Client: The target is a response regulator from Alphaproteobacteria.

Target sequence: MFAEHKRLLAIDDDVSSAELIVRIAERCRYEAFATSDSRGVMNLASALKPSILAVDICMPNLDANDLFELLAGEQYRGRILIVSGQEPKVLEETRQRALALGLDAPFALLKPLDIPSLRNILLDRDLASAA

Starting binder sequence: MSEKERRAEELGAKIQQITALMRDPEVSPEEIEDIEERLVEAFPEFAESIRDLIRQSGERVRREREAAQ

In silico complex, binder last:
């Protein structure tokens, strides 16, 4: 049995947020990558097969619902961490849409990111075992 | 496996290779640029995503090296 891939892909056009997510993920022993280009997300996700996608739903040129439909169609089995500076209602509605599509989106985080919360999410063994 | 899935696996392997090379202090920035150009040529429909990912990875490695000095 091969070791699991511990990879995170952060999709966020806010460089400061992306760097924070990548830094915390690396401390949790993930191989972490970031992109600000929403158009290439599906190809990067297919190429890297990350166990976690950290998605900023406020990106220009990104429709989060369209992304979730594409991920569900590809049978993405990793976890989606929804990140937003949006109001909690919008964040929860977006998370529920992902769940309705069959995606694994048990958490959402408001910006500014709470580092202990992010670390706990990344260290959750149930997330790793689902892969 | 479809041709698209095979191309995606090839792209993933190449991304991992180039990001590892960025951390090698003996690999010049010019060598990274050459590899990036070849990668973009092989996957032209993803050129912007490849360039963005490599740029961010390179800046991160550079900042880490400066902090370690």
């Amino acid at each position: 049995m091969f070791a699991e891939h511990k990879r995170l892909l952060a999709i966020d056009d806010d460089v400061s947020s992306a760097e924070l997510i990548v830094r915390i993920a690396e401390r949790c022993r993930y191989e972490a990558f970031a992109t600000s280009d929403s158009r290439g997300v599906m190809n990067l996700a297919s190429a890297l097969k990350p166990s976690i996608l950290a998605v900023d739903i406020c990106m220009p040129n990104l429709d989060a619902n369209d992304l979730f439909e594409l991920l569900a169609g590809e049978q993405y089995r990793g976890r989606i961490l929804i990140v937003s500076g949006q109001e909690p209602k919008v964040l929860e509605e977006t998370r529920q849409r992902a769940l309705a599509l069959g995606l694994d989106a048990p958490f959402a985080l408001l910006k500014p990111l709470d580092i202990p919360s992010l670390r706990n999410i990344l260290l959750d063994r149930d997330l790793a075992s689902a892969a | 496996m479809s041709e698209k899935e095979r191309r995606a696996e090839e792209l993933g392997a190449k991304i991992q290779q180039i990001t590892a090379l960025m951390r090698d202090p003996e690999v010049s920035p010019e060598e990274i640029e050459d590899i990036e150009e070849r990668l973009v040529e092989a996957f032209p429909e993803f050129a912007e995503s490849i360039r963005d990912l490599i740029r961010q990875s390179g800046e991160r490695v550079r900042r880490e090296r400066e902090a370690a000095q």

Consultant: Every structure and effect described here rests on a computed prediction, not a measurement.

Client: What does G12I/R60E do to the starting binder?

Consultant: It is expected to be a far weaker binder, with no reliable placement on the target. Originally, binder Gly12 in helix 1 just grazes target Ala47 and Leu48, while Arg60 in helix 3 rests against target Val22 and forms a salt bridge with Glu26. Isoleucine may crowd the first site and glutamate may be repelled at the second, but their effects can't be separated. The start remains our template, the design each variant is built on and compared with.

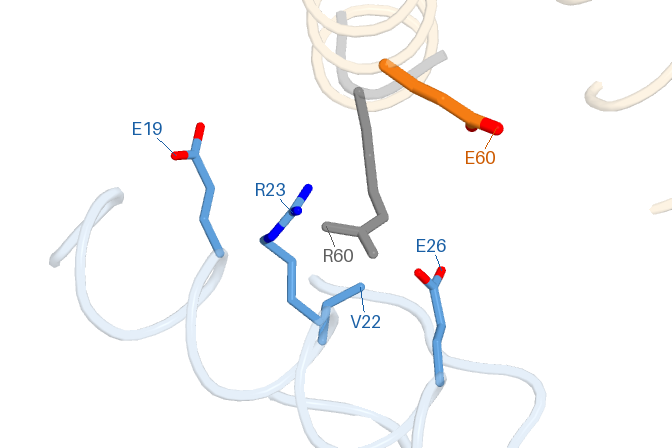
Binder R60E beside target Glu19, Val22 and Glu26, with the old side chain gray, the new one orange and target residues blue. These views use one predicted model apiece and draw its polar contacts as dashes; the text follows the consensus of the predictions, so the two can differ.

Client: How about L11F/D52H?

Consultant: A much weaker binder is expected, again without a dependable pose. In the template, binder Leu11 lies against target Ala47, and binder Asp52 hydrogen-bonds to target Thr35 and Ser36, including the latter's backbone. Histidine may be a poor substitute for that compact hydrogen-bond acceptor, or phenylalanine may be too bulky. Neither is kept.

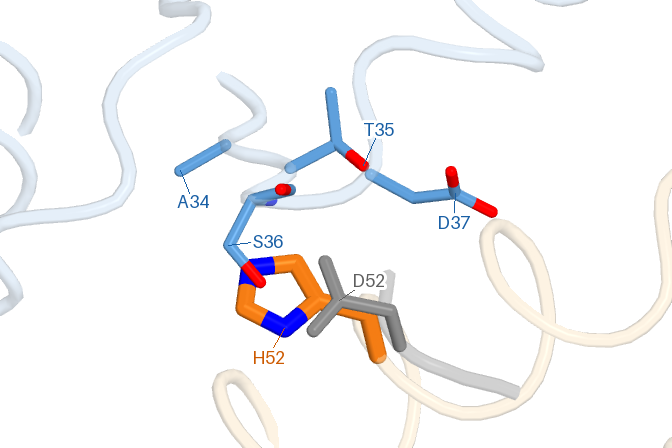
Binder D52H, overlaid on the template's pose, near target Thr35, Ser36 and Asp37.

Client: And R60V by itself?

Consultant: This variant is expected to bind far more weakly, so the template stands. Valine cannot make the salt bridge from binder Arg60 to target Glu26, which may matter in this sequence. With no trustworthy pose, what the valine touches is unknown.

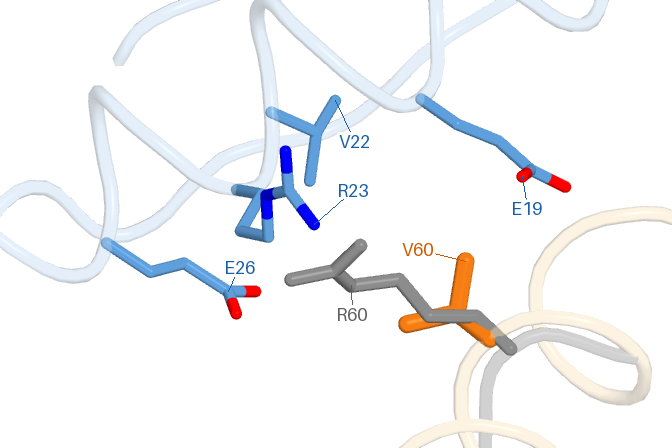
Binder R60V, overlaid on the template's pose, near target Glu19, Val22 and Glu26.

Client: What happens with Q16S?

Consultant: It is expected to be a far stronger binder and becomes the template. Binder Gln16, in helix 1, hydrogen-bonds to Arg7 and Glu31 on the target's strands, and serine keeps both partners. The contacts alone therefore don't explain the gain, though a shorter side chain may let the helix settle more comfortably.

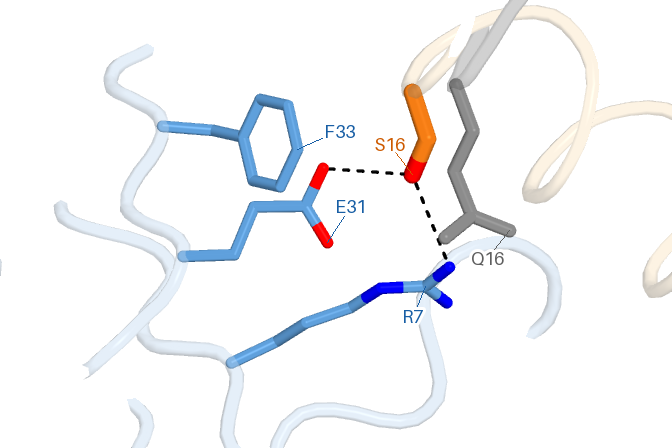
Binder Q16S with target Arg7, Glu31 and Phe33.

Client: Suppose we add G12A/R60V to that.

Consultant: The prediction is a stronger binder, and both mutations carry forward. Binder Ala12 sits against target Leu48, which glycine only brushed. In the Ser16 template, binder Arg60 touches target Glu19 and Val22 without bridging to Glu26; valine keeps those contacts and adds Ala18. Having no bridge to lose may be why valine is acceptable now.

Elsewhere, binder Ser49 and Gln56 gain hydrogen bonds to the target backbone at Gly40 and Asp12 respectively, while binder Arg63 loses its salt bridge to target Glu19. This variant can't assign the credit to either mutation.

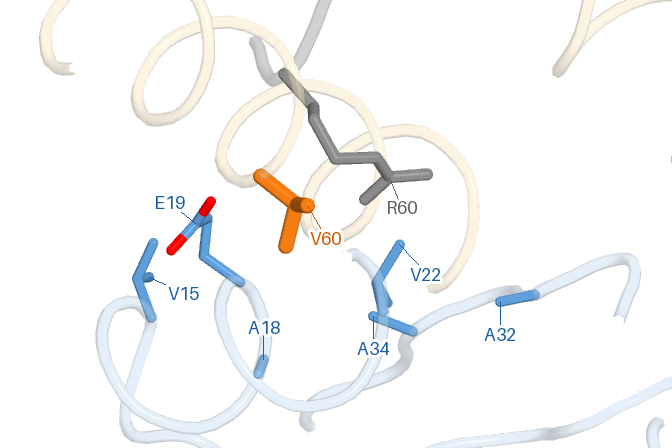
Binder R60V among target Ala18, Glu19 and Val22.

Client: What about F46Y?

Consultant: Expected binding is about the same, and the template keeps phenylalanine. Either ring, on this binder loop, leans on target Asn43, and the added hydroxyl appears to find no partner.

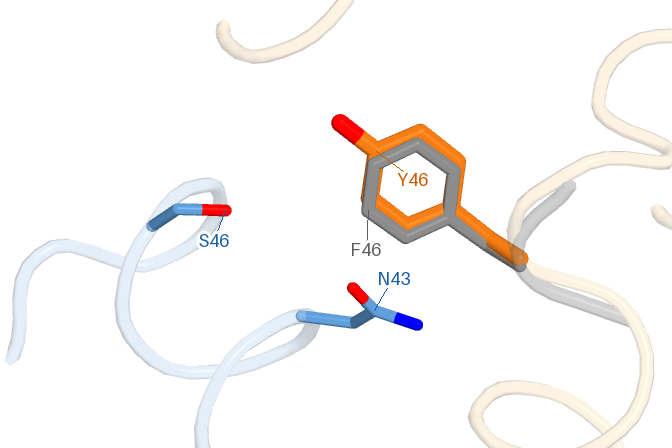
Binder F46Y next to target Asn43 and Ser46.

Client: How does Q56E fare?

Consultant: It is expected to be a far weaker binder and is dropped. Binder Gln56, in helix 3, lies along target Ala34, Thr35 and Ser36 and hydrogen-bonds to the backbone of Asp12. Glutamate retains only the Ala34 and Thr35 contacts, and binder Arg63 also comes away from target Ser16. Although similar in shape, glutamate lacks the amide's hydrogen-bond donor and brings negative charge toward an acidic target loop, which probably explains the loss.

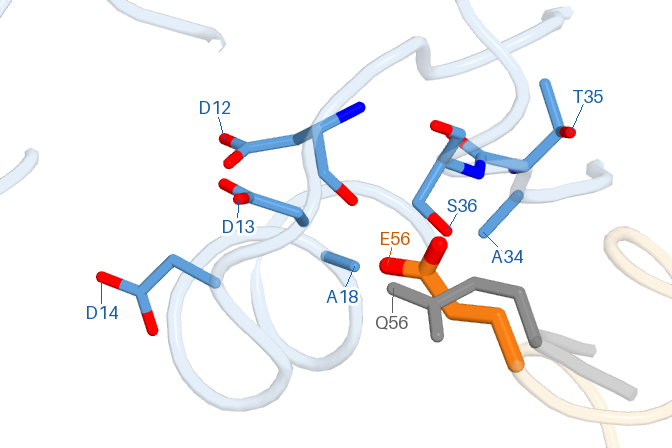
Binder Q56E with target Asp12, Asp13, Ala34, Thr35 and Ser36.

Client: And A13R/F46Y together?

Consultant: No real change in binding is predicted, so the template stays. Binder position 13 makes no lasting contact with the target as alanine or arginine, and Tyr46 again meets target Asn43, as phenylalanine does.

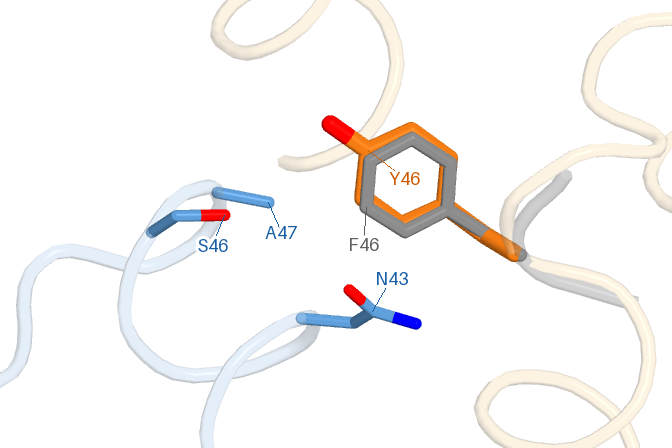
Binder F46Y near target Asn43, Ser46 and Ala47.

Client: What comes of A12G/S49L?

Consultant: A far weaker binder is expected, and the pair is set aside. Binder Ser49, in helix 3, fits against target Gly40 and Leu44 and hydrogen-bonds to the Gly40 backbone. Leucine touches both, plus target Asn43, but loses that bond. Binder Gly12 meanwhile loosens the contact with target Leu48, although binder Glu9 gains a salt bridge to target Lys49. Losing the small hydroxyl side chain is a plausible cause, but it isn't isolated here.

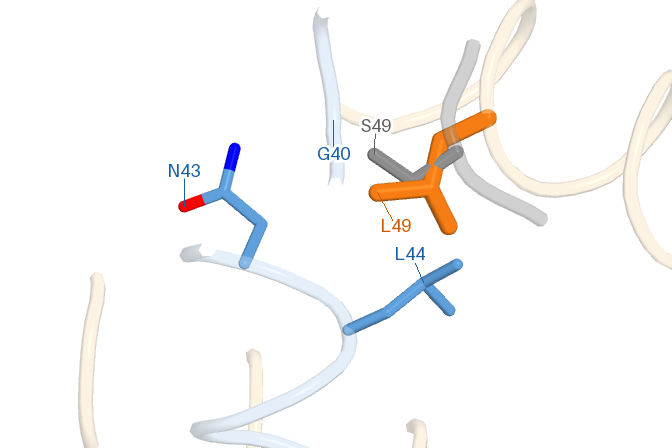
Binder S49L against target Gly40, Asn43 and Leu44.

Client: What is the effect of R23H/F46A?

Consultant: The variant is expected to bind about as well as the template and isn't adopted. Binder Arg23 forms a salt bridge with target Glu26, which histidine hardly reaches. Binder Ala46 still touches target Asn43 without the ring. Neither that bridge nor the aromatic side chain seems essential.

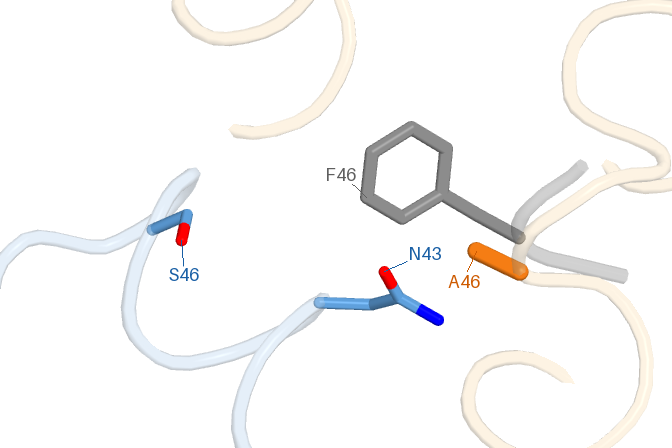
Binder F46A beside target Asn43 and Ser46.

Client: And S49V/R55Q?

Consultant: That is expected to be a much weaker binder, so neither mutation stays. Binder Val49 keeps serine's contacts with target Gly40 and Leu44 but not its hydrogen bond to the backbone. Binder Arg55 hydrogen-bonds to target Ser36, whereas glutamine has no consistent partner. Either loss could matter, though both variants replacing Ser49 give up the same bond.

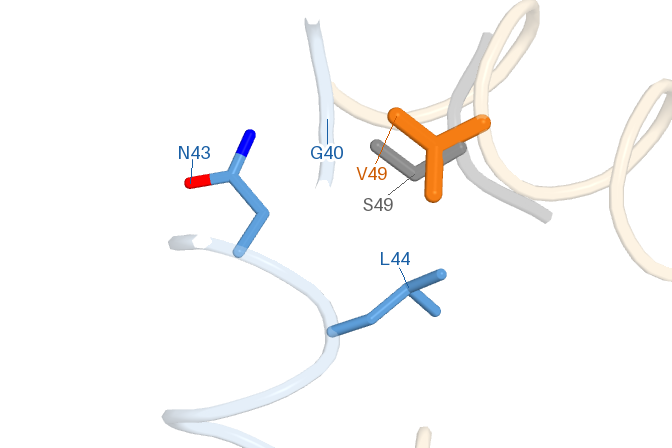
Binder S49V with target Gly40, Asn43 and Leu44.

Client: Where does Q56N/E64K land?

Consultant: Far weaker binding is predicted, leaving the template unchanged. Binder Asn56 still touches target Ala34 and Thr35 and hydrogen-bonds to Ser36, but glutamine's bond to the Asp12 backbone is gone, perhaps because asparagine is one carbon shorter. Binder Glu64 touches target Glu19 and sits near the negative charges of both Glu19 and Glu26; lysine removes that mismatch yet makes no stable contact.

Binder Ser57 also loses its hydrogen bond to the target's Ala34 backbone, and binder Val60 and Arg63 part from target Ala18 and Ser16 respectively. The result fits a need for glutamine at 56, without clearing Lys64.

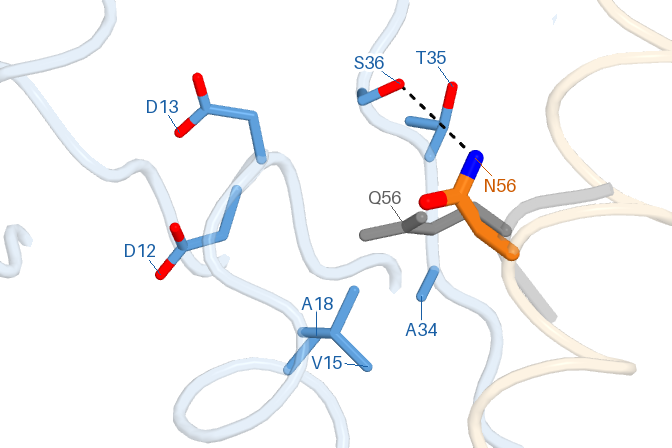
Binder Q56N near target Asp12, Ala34, Thr35 and Ser36.

Client: What about S16V/R63Y?

Consultant: This is expected to be a stronger binder, and it becomes the template. Binder position 16 trades a hydrogen bond with target Glu31 for packing against Glu31 and Phe33. Binder Tyr63 covers target Val15, Ser16 and Glu19 as arginine did, without arginine's hydrogen bond to that serine. Binder Glu64 is also no longer close to target Glu26. Both new side chains offer nonpolar surface that may suit these patches, but their shares aren't separated here.

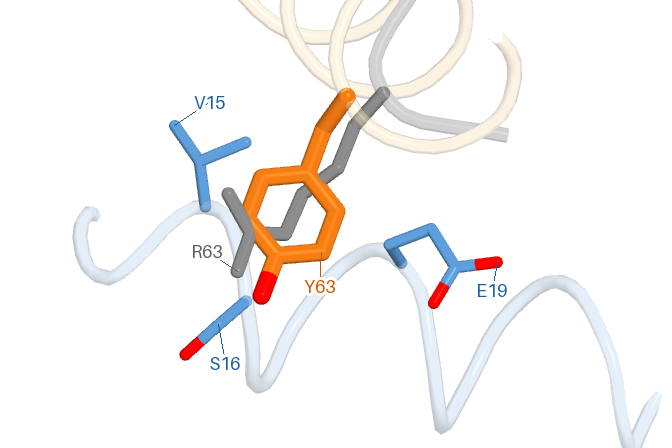
Binder R63Y alongside target Val15, Ser16 and Glu19.

Client: What if we make Y63R, keeping Val16?

Consultant: A weaker binder is expected, so tyrosine contributes in its own right and stays. Arginine reaches the same target residues, Val15, Ser16 and Glu19, but binder Glu64 again approaches the like charge of target Glu26, and binder Ser49 loses its packing against target Gly40. The rigid ring may seat against the target helix better than a flexible chain.

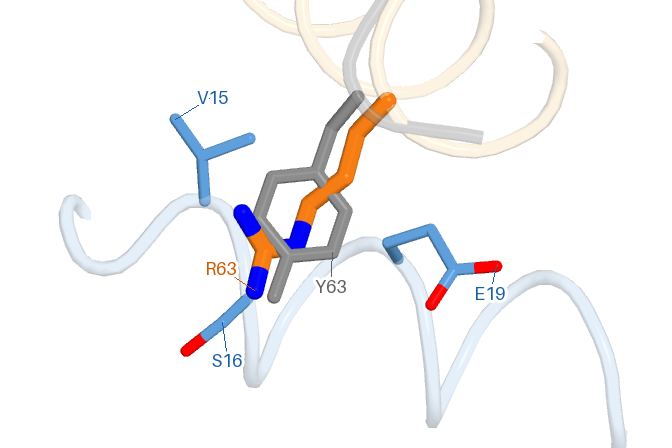
Binder Y63R with target Val15, Ser16 and Glu19.

Client: How does V60E compare?

Consultant: It is expected to bind far more weakly, and valine is retained. Binder Val60 nestles among target Ala18, Glu19 and Val22, while glutamate touches only Glu19. Binder Ser57 loses its bond to the target's Ala34 backbone as well. A carboxylate is probably ill suited to a partly nonpolar patch with an acidic neighbor.

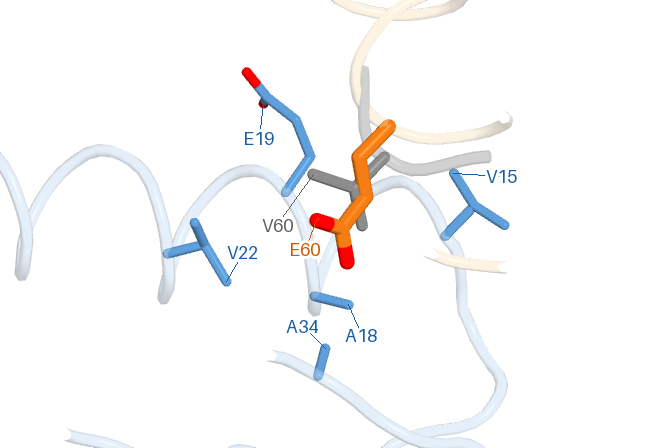
Binder V60E among target Ala18, Glu19, Val22 and Ala34.

Client: And A12G alone?

Consultant: The expectation is a stronger binder, making this the template. Binder Ala12 presses on target Leu48, whereas glycine only skims Ala47 and Leu48, but binder Ala8 gains contact with target Ser46. Removing the methyl group may let helix 1 lie closer there. This points toward Leu49 as the trouble in A12G/S49L, although that variant had a different template.

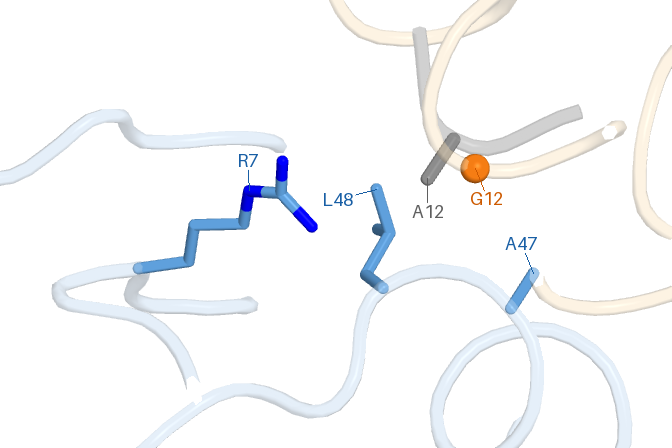
Binder A12G near target Arg7, Ala47 and Leu48.

Client: What does V60R do here?

Consultant: It is expected to be a far weaker binder, so Val60 stays. Arginine keeps target Glu19 and Val22 but loses Ala18. Binder Ser57 loses its bond to the target's Ala34 backbone, and binder Tyr63 lifts off target Val15 and Ser16. The long side chain may prop helix 3 away. Since the starting sequence favored arginine over valine, the preference seems to depend on the surrounding interface.

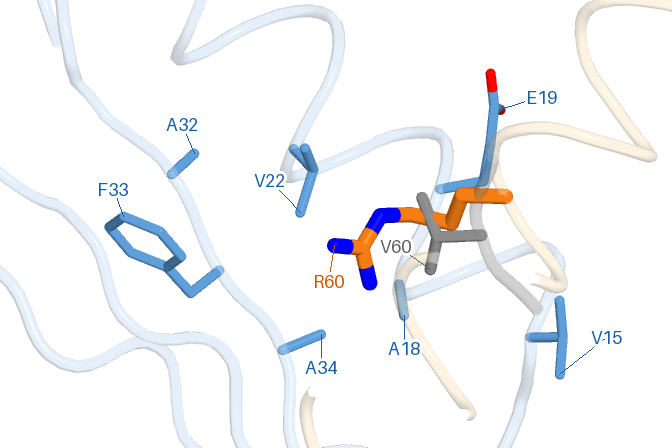
Binder V60R with target Val15, Ala18, Glu19, Val22 and Ala34.

Client: Which design is best overall?

Consultant: The one carrying Q16V/R60V/R63Y relative to the start. It is expected to be a far stronger binder than the starting design, and its interface is predicted with confidence.

Final sequence: MSEKERRAEELGAKIVQITALMRDPEVSPEEIEDIEERLVEAFPEFAESIRDLIRQSGEVVRYEREAAQ

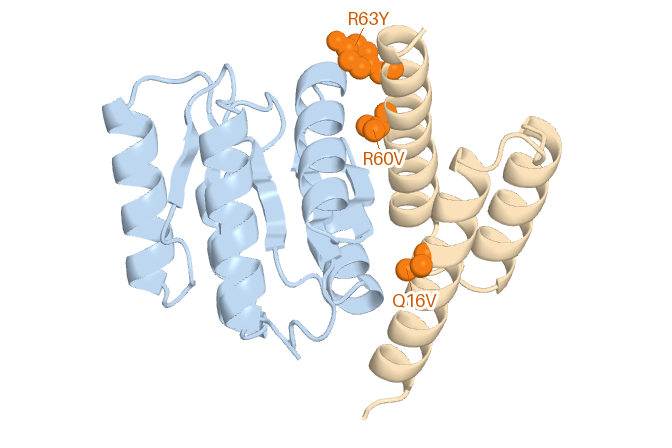
The whole final complex, with the target pale blue, the binder pale orange and side chains that differ from the start as orange spheres.

Client: So what does this target want from a binder?

Consultant: On binder helix 3, the predictions favor compact, nonpolar Val60 against target Ala18 and Val22, given the rest of this interface, and aromatic Tyr63 across target Val15, Ser16 and Glu19. They also favor polar side chains that bond to the target backbone: Gln56 most clearly, with Ser49 and Asp52 supported only by paired mutations. On helix 1, they prefer glycine at 12 in the final setting and a small residue at 16, where valine joins binder Ile15 and Thr19 against target Phe33.

Binder positions 13, 23 and 46 appear tolerant of the changes tried. The predictions argue against glutamate at 56 or 60, arginine at 60 or 63 in the final setting, and probably a shorter amide at 56 or a larger, nonpolar side chain at 49.